User: The target is an OmpR/PhoB-type domain-containing protein from Betaproteobacteria, possibly just one domain of it, and the binder is a nanobody.

Target: MAFFIRLELQSQLPVCASWSRTMPSPSPLAEPVPAGRRLRFAGWTLDTGNRTLHHPDGQATRLSRSAHALLTAFLEHPFETLSRERLSSALLRDYTADDRLIDVHVSQIRRRLGRRNDGGAYIRTLRSEGYVFIVPVDVE

Starting nanobody: EVQLVESGGGLVQAGGSLRLSCVASGITISSRPMAWYRQPPGNERDWVATIASGLTYYADSVKGRFTVSRDNAKNTLYLQMNSLEPEDTATYYCWDYRLRIWGQGTLVTVSS

Predicted complex (target, then binder):
Amino acid sequence: MAFFIRLELQSQLPVCASWSRTMPSPSPLAEPVPAGRRLRFAGWTLDTGNRTLHHPDGQATRLSRSAHALLTAFLEHPFETLSRERLSSALLRDYTADDRLIDVHVSQIRRRLGRRNDGGAYIRTLRSEGYVFIVPVDVE
Amino acid sequence: EVQLVESGGGLVQAGGSLRLSCVASGITISSRPMAWYRQPPGNERDWVATIASGLTYYADSVKGRFTVSRDNAKNTLYLQMNSLEPEDTATYYCWDYRLRIWGQGTLVTVSS
């Protein structure tokens, strides 16, 4: 059982994350995170099934549909630059599709997350390109 | 079909340096978010470093000592490790964020 895995592999690939070790005993190719999964980052947990964000200290808060959709988009694509257009697509068109509102939603997420223990941010602004989530994310 | 193959591990004395390589096949790694993780003996995998879109990110425990980079012509991701400590002993893995795949790992042992 050589699994590292989390990360891996599976038939052979190791996605060490399901996984106390490892990310899961995963398939060779990653799939999109299914609805209802838990996403972990820097001690936080987002439960996508009930839109609940768990603080590292244990306190839980239910997110609005917009905040949940946007945070999920970031957590599914860590370290990727997400344009305002792409973030707007993550919101349901019938509910919120205005690019001008993305900056407000990002600001609200930033305020909720605060600063990391090292003083750094979770979401970085890349001028004229959009936003990037700069913390590793594990799927539970 | 897609593979990540790590190499360059070995035994090194504390204070020493080592460079790990991860050669990719089946994909072109330029501009893809890629990372190094490590798994110390008997422990869970820990994030080490990420390179994405020309930016690099490091775990606090390795900042200033490790440098992640890539050579697009060789389709290879690197981890330069300096000032190695016994706590850096681990199997090091290359990770592709989009495919969520690992390589087989390369063992680094740092002796005191």

Where does the nanobody sit?

Expert: The site includes a target loop carrying Pro78, Phe79 and Glu80, with Ile134 and Pro136 nearby, a strand bearing Leu126, and the loop from Ser27 to Val33. Numbering is sequential along each chain, not by an antibody scheme. Every structure here is computed, and every change in binding reflects how a prediction rates the interface, with nothing measured. Each mutant is compared with the template, the best design so far.

User: What happens with Thr50Ser and Tyr97Val in the nanobody?

Expert: Predicted affinity is much lower. Thr50 in CDR2 rests against target Phe79, and Tyr97 in CDR3 against target Pro78 and Phe79. The mutant has no reliable placement. Trimming both may leave too little surface around the phenyl ring, though their effects cannot be separated.

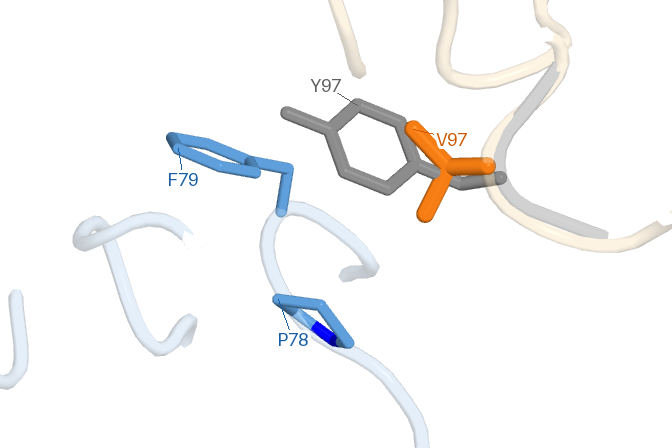
Tyr97Val overlaid on the earlier pose by target Pro78 and Phe79, with the old side chain gray, the new one orange and target residues blue. Only one of the repeated predictions is pictured each time, with dashes for its possible hydrogen bonds; the text follows the consensus of the predictions, so the two can differ.

User: And Ala52Asn, Ser53Gly and Tyr97Asn?

Expert: This mutant has higher predicted affinity and becomes the template. In CDR2, Ala52 lies against target Phe79, whereas Asn52 hydrogen-bonds to its backbone. Asn97 likewise trades tyrosine's packing for a hydrogen bond to the backbone of target Pro78. Ser53 only grazes target Thr81, and glycine makes no lasting contact. The pose shifts, bringing framework Trp47 onto target Phe79 and Asp60 against target Asp118. Short amides plausibly suit this loop's backbone, but the three mutations share the credit.

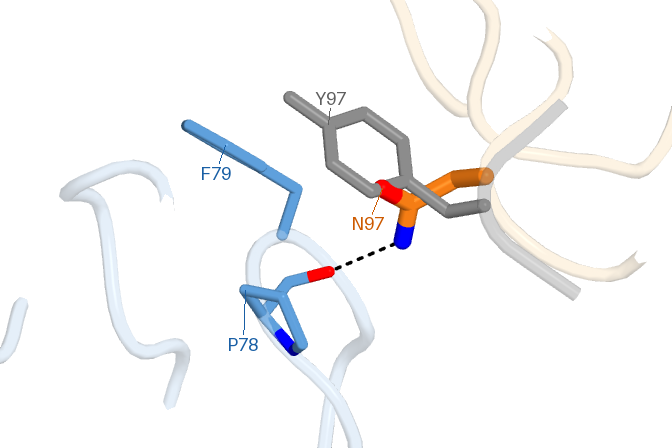
Tyr97Asn beside target Pro78 and Phe79.

User: How about Thr56Pro with Arg98Lys?

Expert: Predicted affinity is lower. Position 56 in CDR2 stays off the target, and Lys98 in CDR3 keeps arginine's salt bridge to target Glu80. The pose shifts and binder Leu99 meets target Leu29. These contacts do not explain the drop.

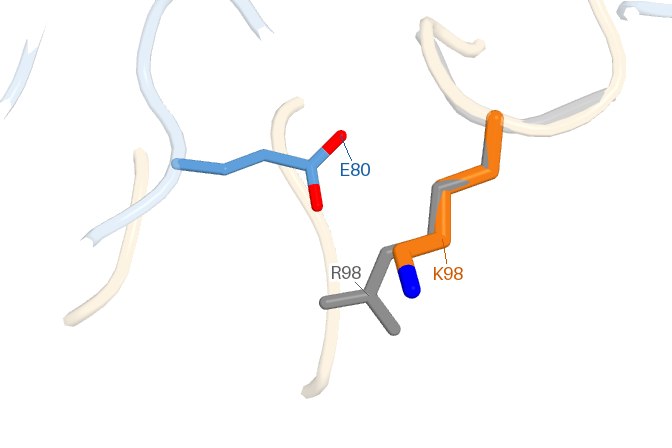
Arg98Lys near target Glu80, with the old binder overlaid on the new pose.

User: What do Asn52Gly and Leu55Phe do?

Expert: They leave predicted affinity far lower. Gly52 loses the hydrogen bond to the backbone of target Phe79 and hardly reaches that residue. Phe55 in CDR2 contacts target Leu126 as leucine does, but the nanobody docks differently. The missing amide is a likely cause, although the bulkier ring may contribute.

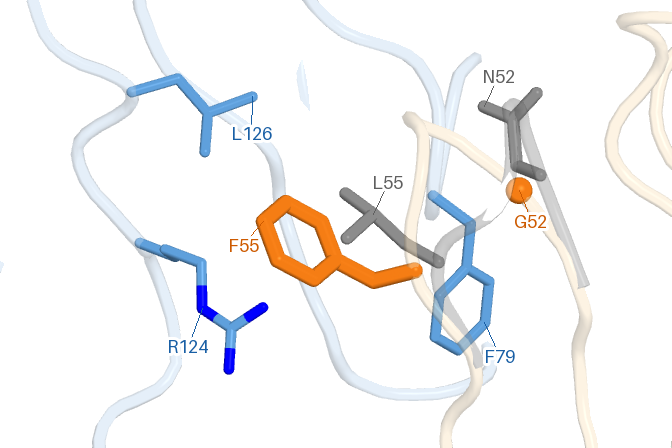
Leu55Phe and Asn52Gly near target Phe79, Arg124 and Leu126, with the old binder overlaid on the new pose.

User: What about Asn52Lys alone?

Expert: Predicted affinity is much lower. Where Asn52 bonds to the backbone of target Phe79, lysine yields no dependable pose. Lysine can donate hydrogen bonds too, so its length or charge probably fits this spot poorly.

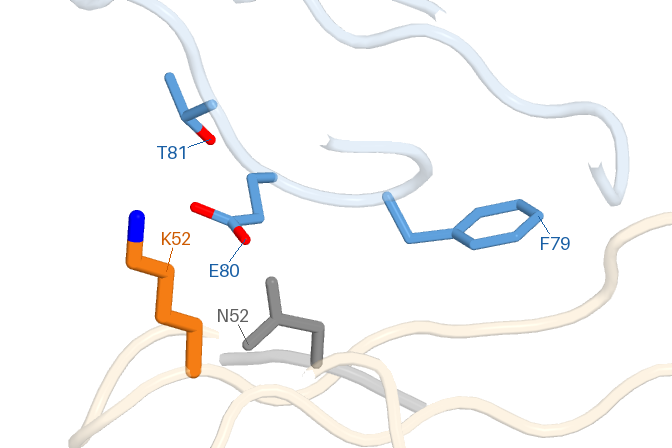
Asn52Lys beside target Phe79, Glu80 and Thr81.

User: And Asn52Ala, Gly54Ser and Asn97Tyr together?

Expert: The result is far lower predicted affinity. Ala52 and Tyr97 return to packing on target Phe79, with Tyr97 also on target Pro78, and both backbone hydrogen bonds disappear. Position 54 in CDR2 has no stable contact either way. The shifted pose adds a salt bridge from framework Glu44 to target Arg6, which apparently does not compensate. This suggests that at least one of the asparagines matters.

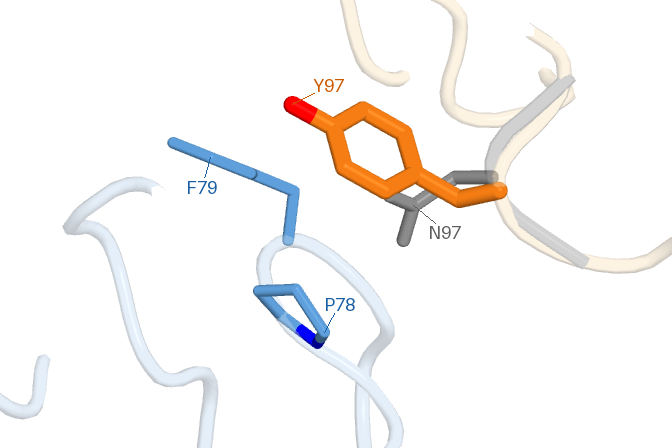
Asn97Tyr near target Pro78 and Phe79, with the old binder overlaid on the new pose.

User: How does a mutant with Pro33Asp, Asn97Phe and Arg100Asn fare?

Expert: Its predicted affinity is much lower. Pro33 in CDR1 sits against target Glu80, a contact that aspartate loses, perhaps through charge repulsion. The nanobody adopts another pose, in which Phe97 gives up the bond to target Pro78, lies on target Phe79 and Ile134, and makes a backbone hydrogen bond with target Arg124. Position 100 in CDR3 moves from brushing target Val137 and Val139 to contacting that same arginine. No one mutation can be singled out.

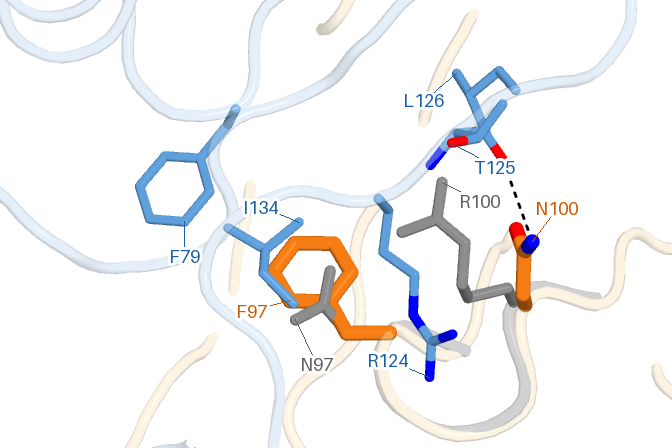
Arg100Asn and Asn97Phe near target Phe79, Arg124, Leu126 and Ile134, with the old binder overlaid on the new pose.

User: What does Tyr57Thr do?

Expert: Predicted affinity falls far lower. Tyr57 in CDR2 covers target Phe79 and Ile134, and with threonine the nanobody cannot be placed with confidence. A broad ring can span both hydrophobic side chains, while threonine is presumably too short.

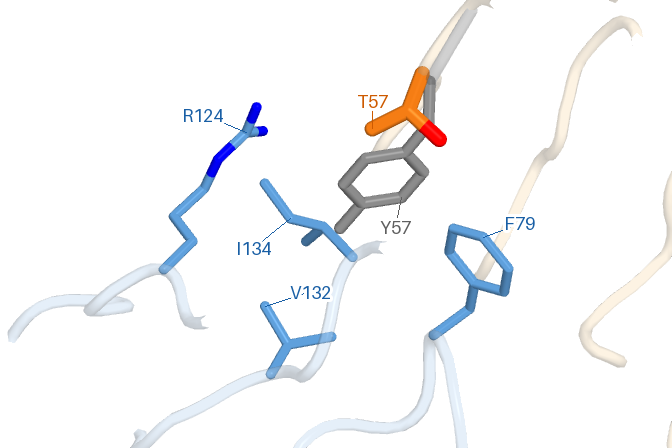
Tyr57Thr overlaid on the earlier pose, near target Phe79, Arg124, Val132 and Ile134.

User: And Met34Ile with Gly54Ser?

Expert: Predicted affinity is higher, so both enter the template. Neither position 34 in CDR1 nor position 54 holds a contact with the target, before or after. The pose shifts, and binder Asn97 now packs against target Pro78 instead of bonding to its backbone. The contacts leave the gain unexplained, though a branched residue and one less glycine might steady the loops.

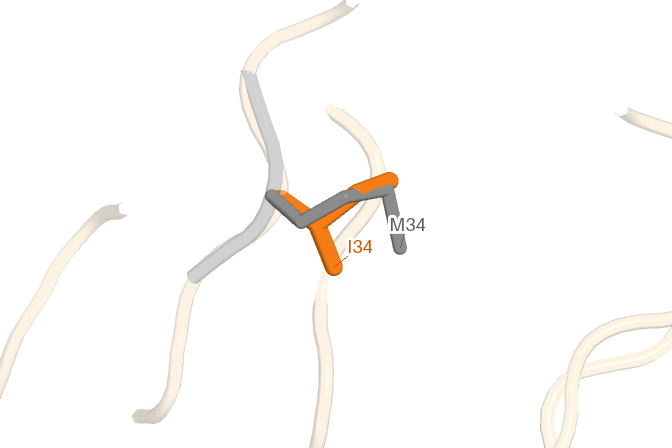
Met34Ile, with the old binder overlaid on the new pose and no target residue close enough to draw.

User: What about Tyr57Ile and Leu99Gln?

Expert: Together they give much lower predicted affinity. Ile57 still reaches target Phe79 and Ile134, but in a different docking arrangement, and Gln99 in CDR3 loses leucine's faint touch on target Pro28. Given the threonine result, removing the ring is the likelier cause, and hydrophobicity alone may not suffice.

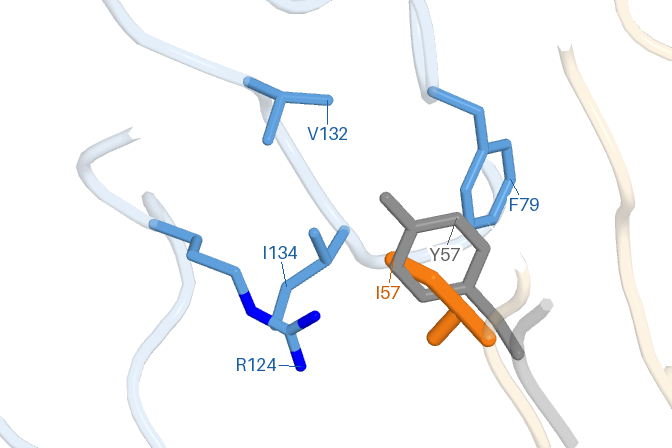
Tyr57Ile near target Phe79, Arg124, Val132 and Ile134.

User: What is the effect of Leu55Gly?

Expert: Predicted affinity is lower. Binder Leu55 nestles against target Leu126, while glycine has no side chain to offer, and the nanobody settles differently. That hydrophobic pairing seems to help hold CDR2 in place.

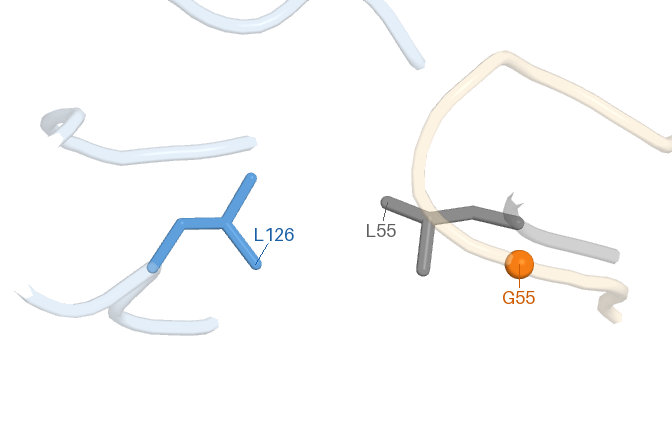
Leu55Gly beside target Leu126.

User: How about Tyr57Trp with Asn97Phe?

Expert: Predicted affinity is about the same, and the template stays. Trp57 covers target Phe79 and Ile134 as tyrosine does. Phe97 keeps the contact with target Pro78 and adds Phe79, which binder Pro33 also reaches as the pose shifts. This fits a preference for an aromatic ring at 57 and shows that 97 can accept one in this combination, although opposing effects could be cancelling.

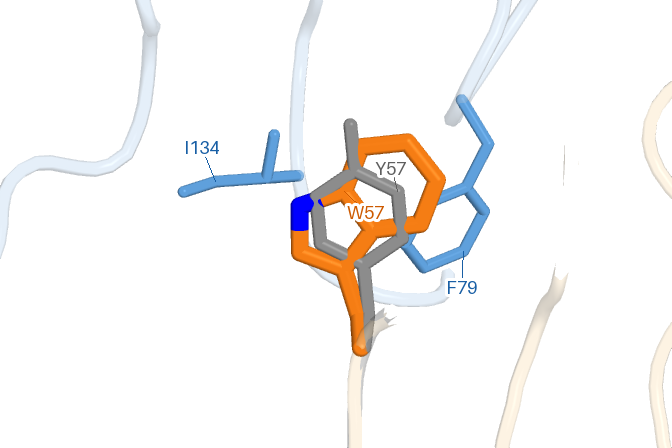
Tyr57Trp near target Phe79 and Ile134, with the old binder overlaid on the new pose.

User: And Leu99Arg?

Expert: Here predicted affinity is higher, and the mutant becomes the template. Leu99 only skims target Pro28, and arginine has no persistent contact. The pose shifts, bringing binder Pro33 onto target Phe79. The benefit may be indirect, from repositioning CDR3 or from replacing a little-used hydrophobic side chain with one that suits water.

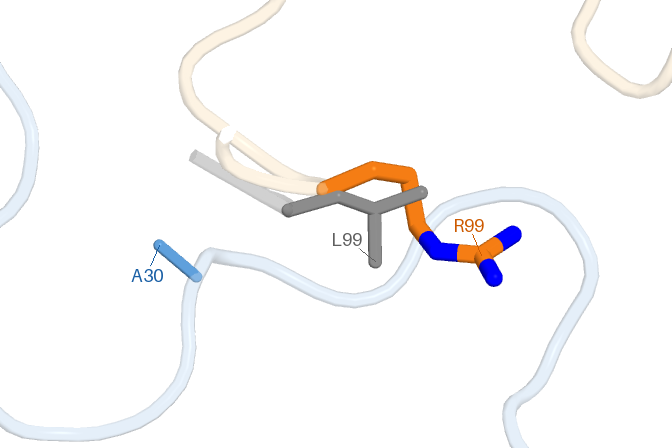
Leu99Arg near target Ala30.

User: What do Thr50Pro and Tyr57Ile do together?

Expert: Predicted affinity is far lower. Both original residues lean on target Phe79, with Tyr57 also on target Ile134, and the mutant has no trustworthy pose. The ring at 57 is gone again, and proline may also distort the nanobody's strand by removing a backbone hydrogen-bond donor.

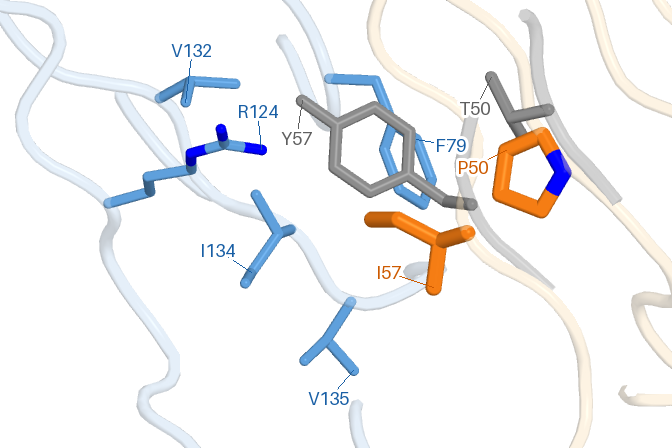
Tyr57Ile and Thr50Pro overlaid on the earlier pose, near target Phe79, Arg124, Val132, Ile134 and Val135.

User: What about Pro33Val and Arg100Asn?

Expert: This pair has much lower predicted affinity. Val33 keeps proline's contact with target Phe79 but misses Glu80. In the current template, Arg100 hydrogen-bonds to the backbone of target Glu31, and the shorter asparagine loses that bond. As the pose shifts, binder Asn97 loses its contact with target Pro78 and a bond to the backbone of target Glu76, and binder Arg98 loses one to the backbone of target Ser27. CDR3 appears to loosen as a whole.

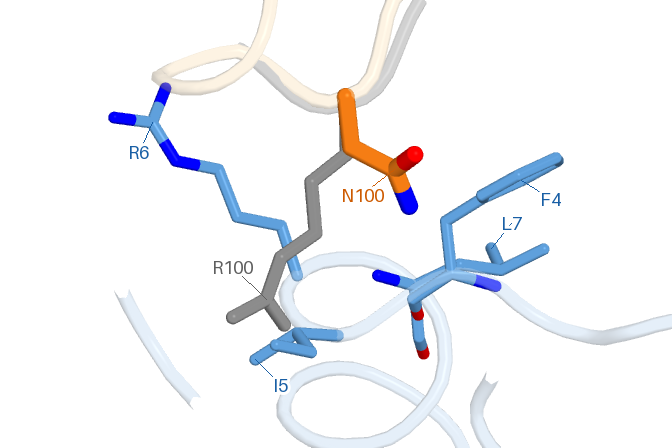
Arg100Asn near target Phe4, Ile5, Arg6 and Leu7, with the old binder overlaid on the new pose.

User: And Arg100Leu by itself?

Expert: Predicted affinity is lower. Leucine's side chain cannot replace the hydrogen bond to the backbone of target Glu31, and in the shifted pose binder Arg98 lets go of target Ser27 and Leu29. Arginine's long reach and polar tip probably help tether CDR3 to this loop.

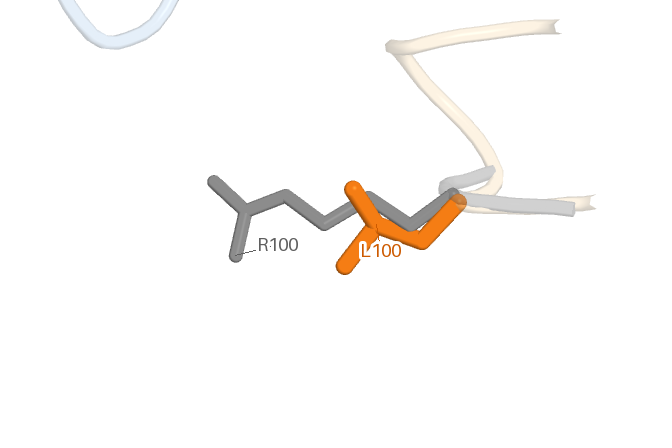
Arg100Leu, with the old binder overlaid on the new pose and no target residue close enough to draw.

User: What happens with Ser31Tyr, Pro33Glu and Arg98Phe?

Expert: They make predicted affinity far lower. In the template, Ser31 in CDR1 grazes target Ser27, and Pro33 rests on target Phe79 and Glu80. Arg98 bonds to the backbone of target Ser27, lies against Leu29 and forms a salt bridge with Glu80. No credible pose emerges for the mutant. Removing a positive partner of target Glu80 while placing an acid beside it is a plausible cause, though the added tyrosine could also interfere.

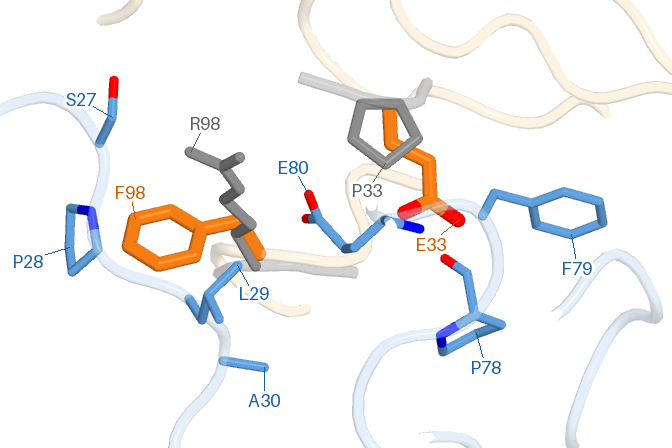
Arg98Phe and Pro33Glu overlaid on the earlier pose, near target Ser27, Leu29, Phe79 and Glu80.

User: Which design comes out best overall?

Expert: The one carrying Met34Ile, Ala52Asn, Ser53Gly, Gly54Ser, Tyr97Asn and Leu99Arg. Its predicted affinity is far higher than the starting nanobody's, and its interface is modelled with confidence.

Final nanobody: EVQLVESGGGLVQAGGSLRLSCVASGITISSRPIAWYRQPPGNERDWVATINGSLTYYADSVKGRFTVSRDNAKNTLYLQMNSLEPEDTATYYCWDNRRRIWGQGTLVTVSS

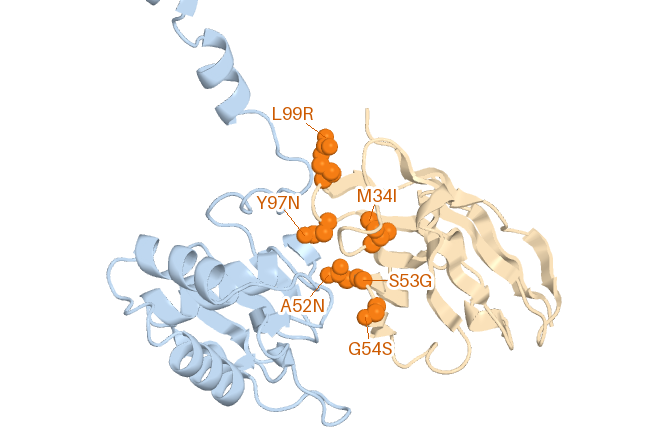
The whole final complex, with the target pale blue, the binder pale orange and side chains that differ from the start as orange spheres.

User: So what does this target want from a binder?

Expert: The predictions favor surrounding target Phe79 with binder Pro33, Trp47, Thr50 and an aromatic ring at 57, which also covers target Ile134. They favor asparagine at 52 to bond with the backbone of target Phe79, and a hydrophobic side chain such as leucine at 55 against target Leu126.

In CDR3, Asn97 fits against target Pro78 and the backbone of Glu76, though phenylalanine is tolerated alongside Trp57. Arg98 pairs with target Glu80, and both it and Arg100 bond to backbone in the target loop spanning Ser27 to Glu31. Away from direct contact, the predictions prefer arginine to leucine at 99, and favor Ile34 with Ser54 as a pair.

They disfavor smaller, nonaromatic residues at 57, lysine at 52, glycine at 55 and replacing Arg100. Acids at 33, next to target Glu80, and substitutions at 50 or 98 also look unfavorable, but that evidence comes only from combined mutations.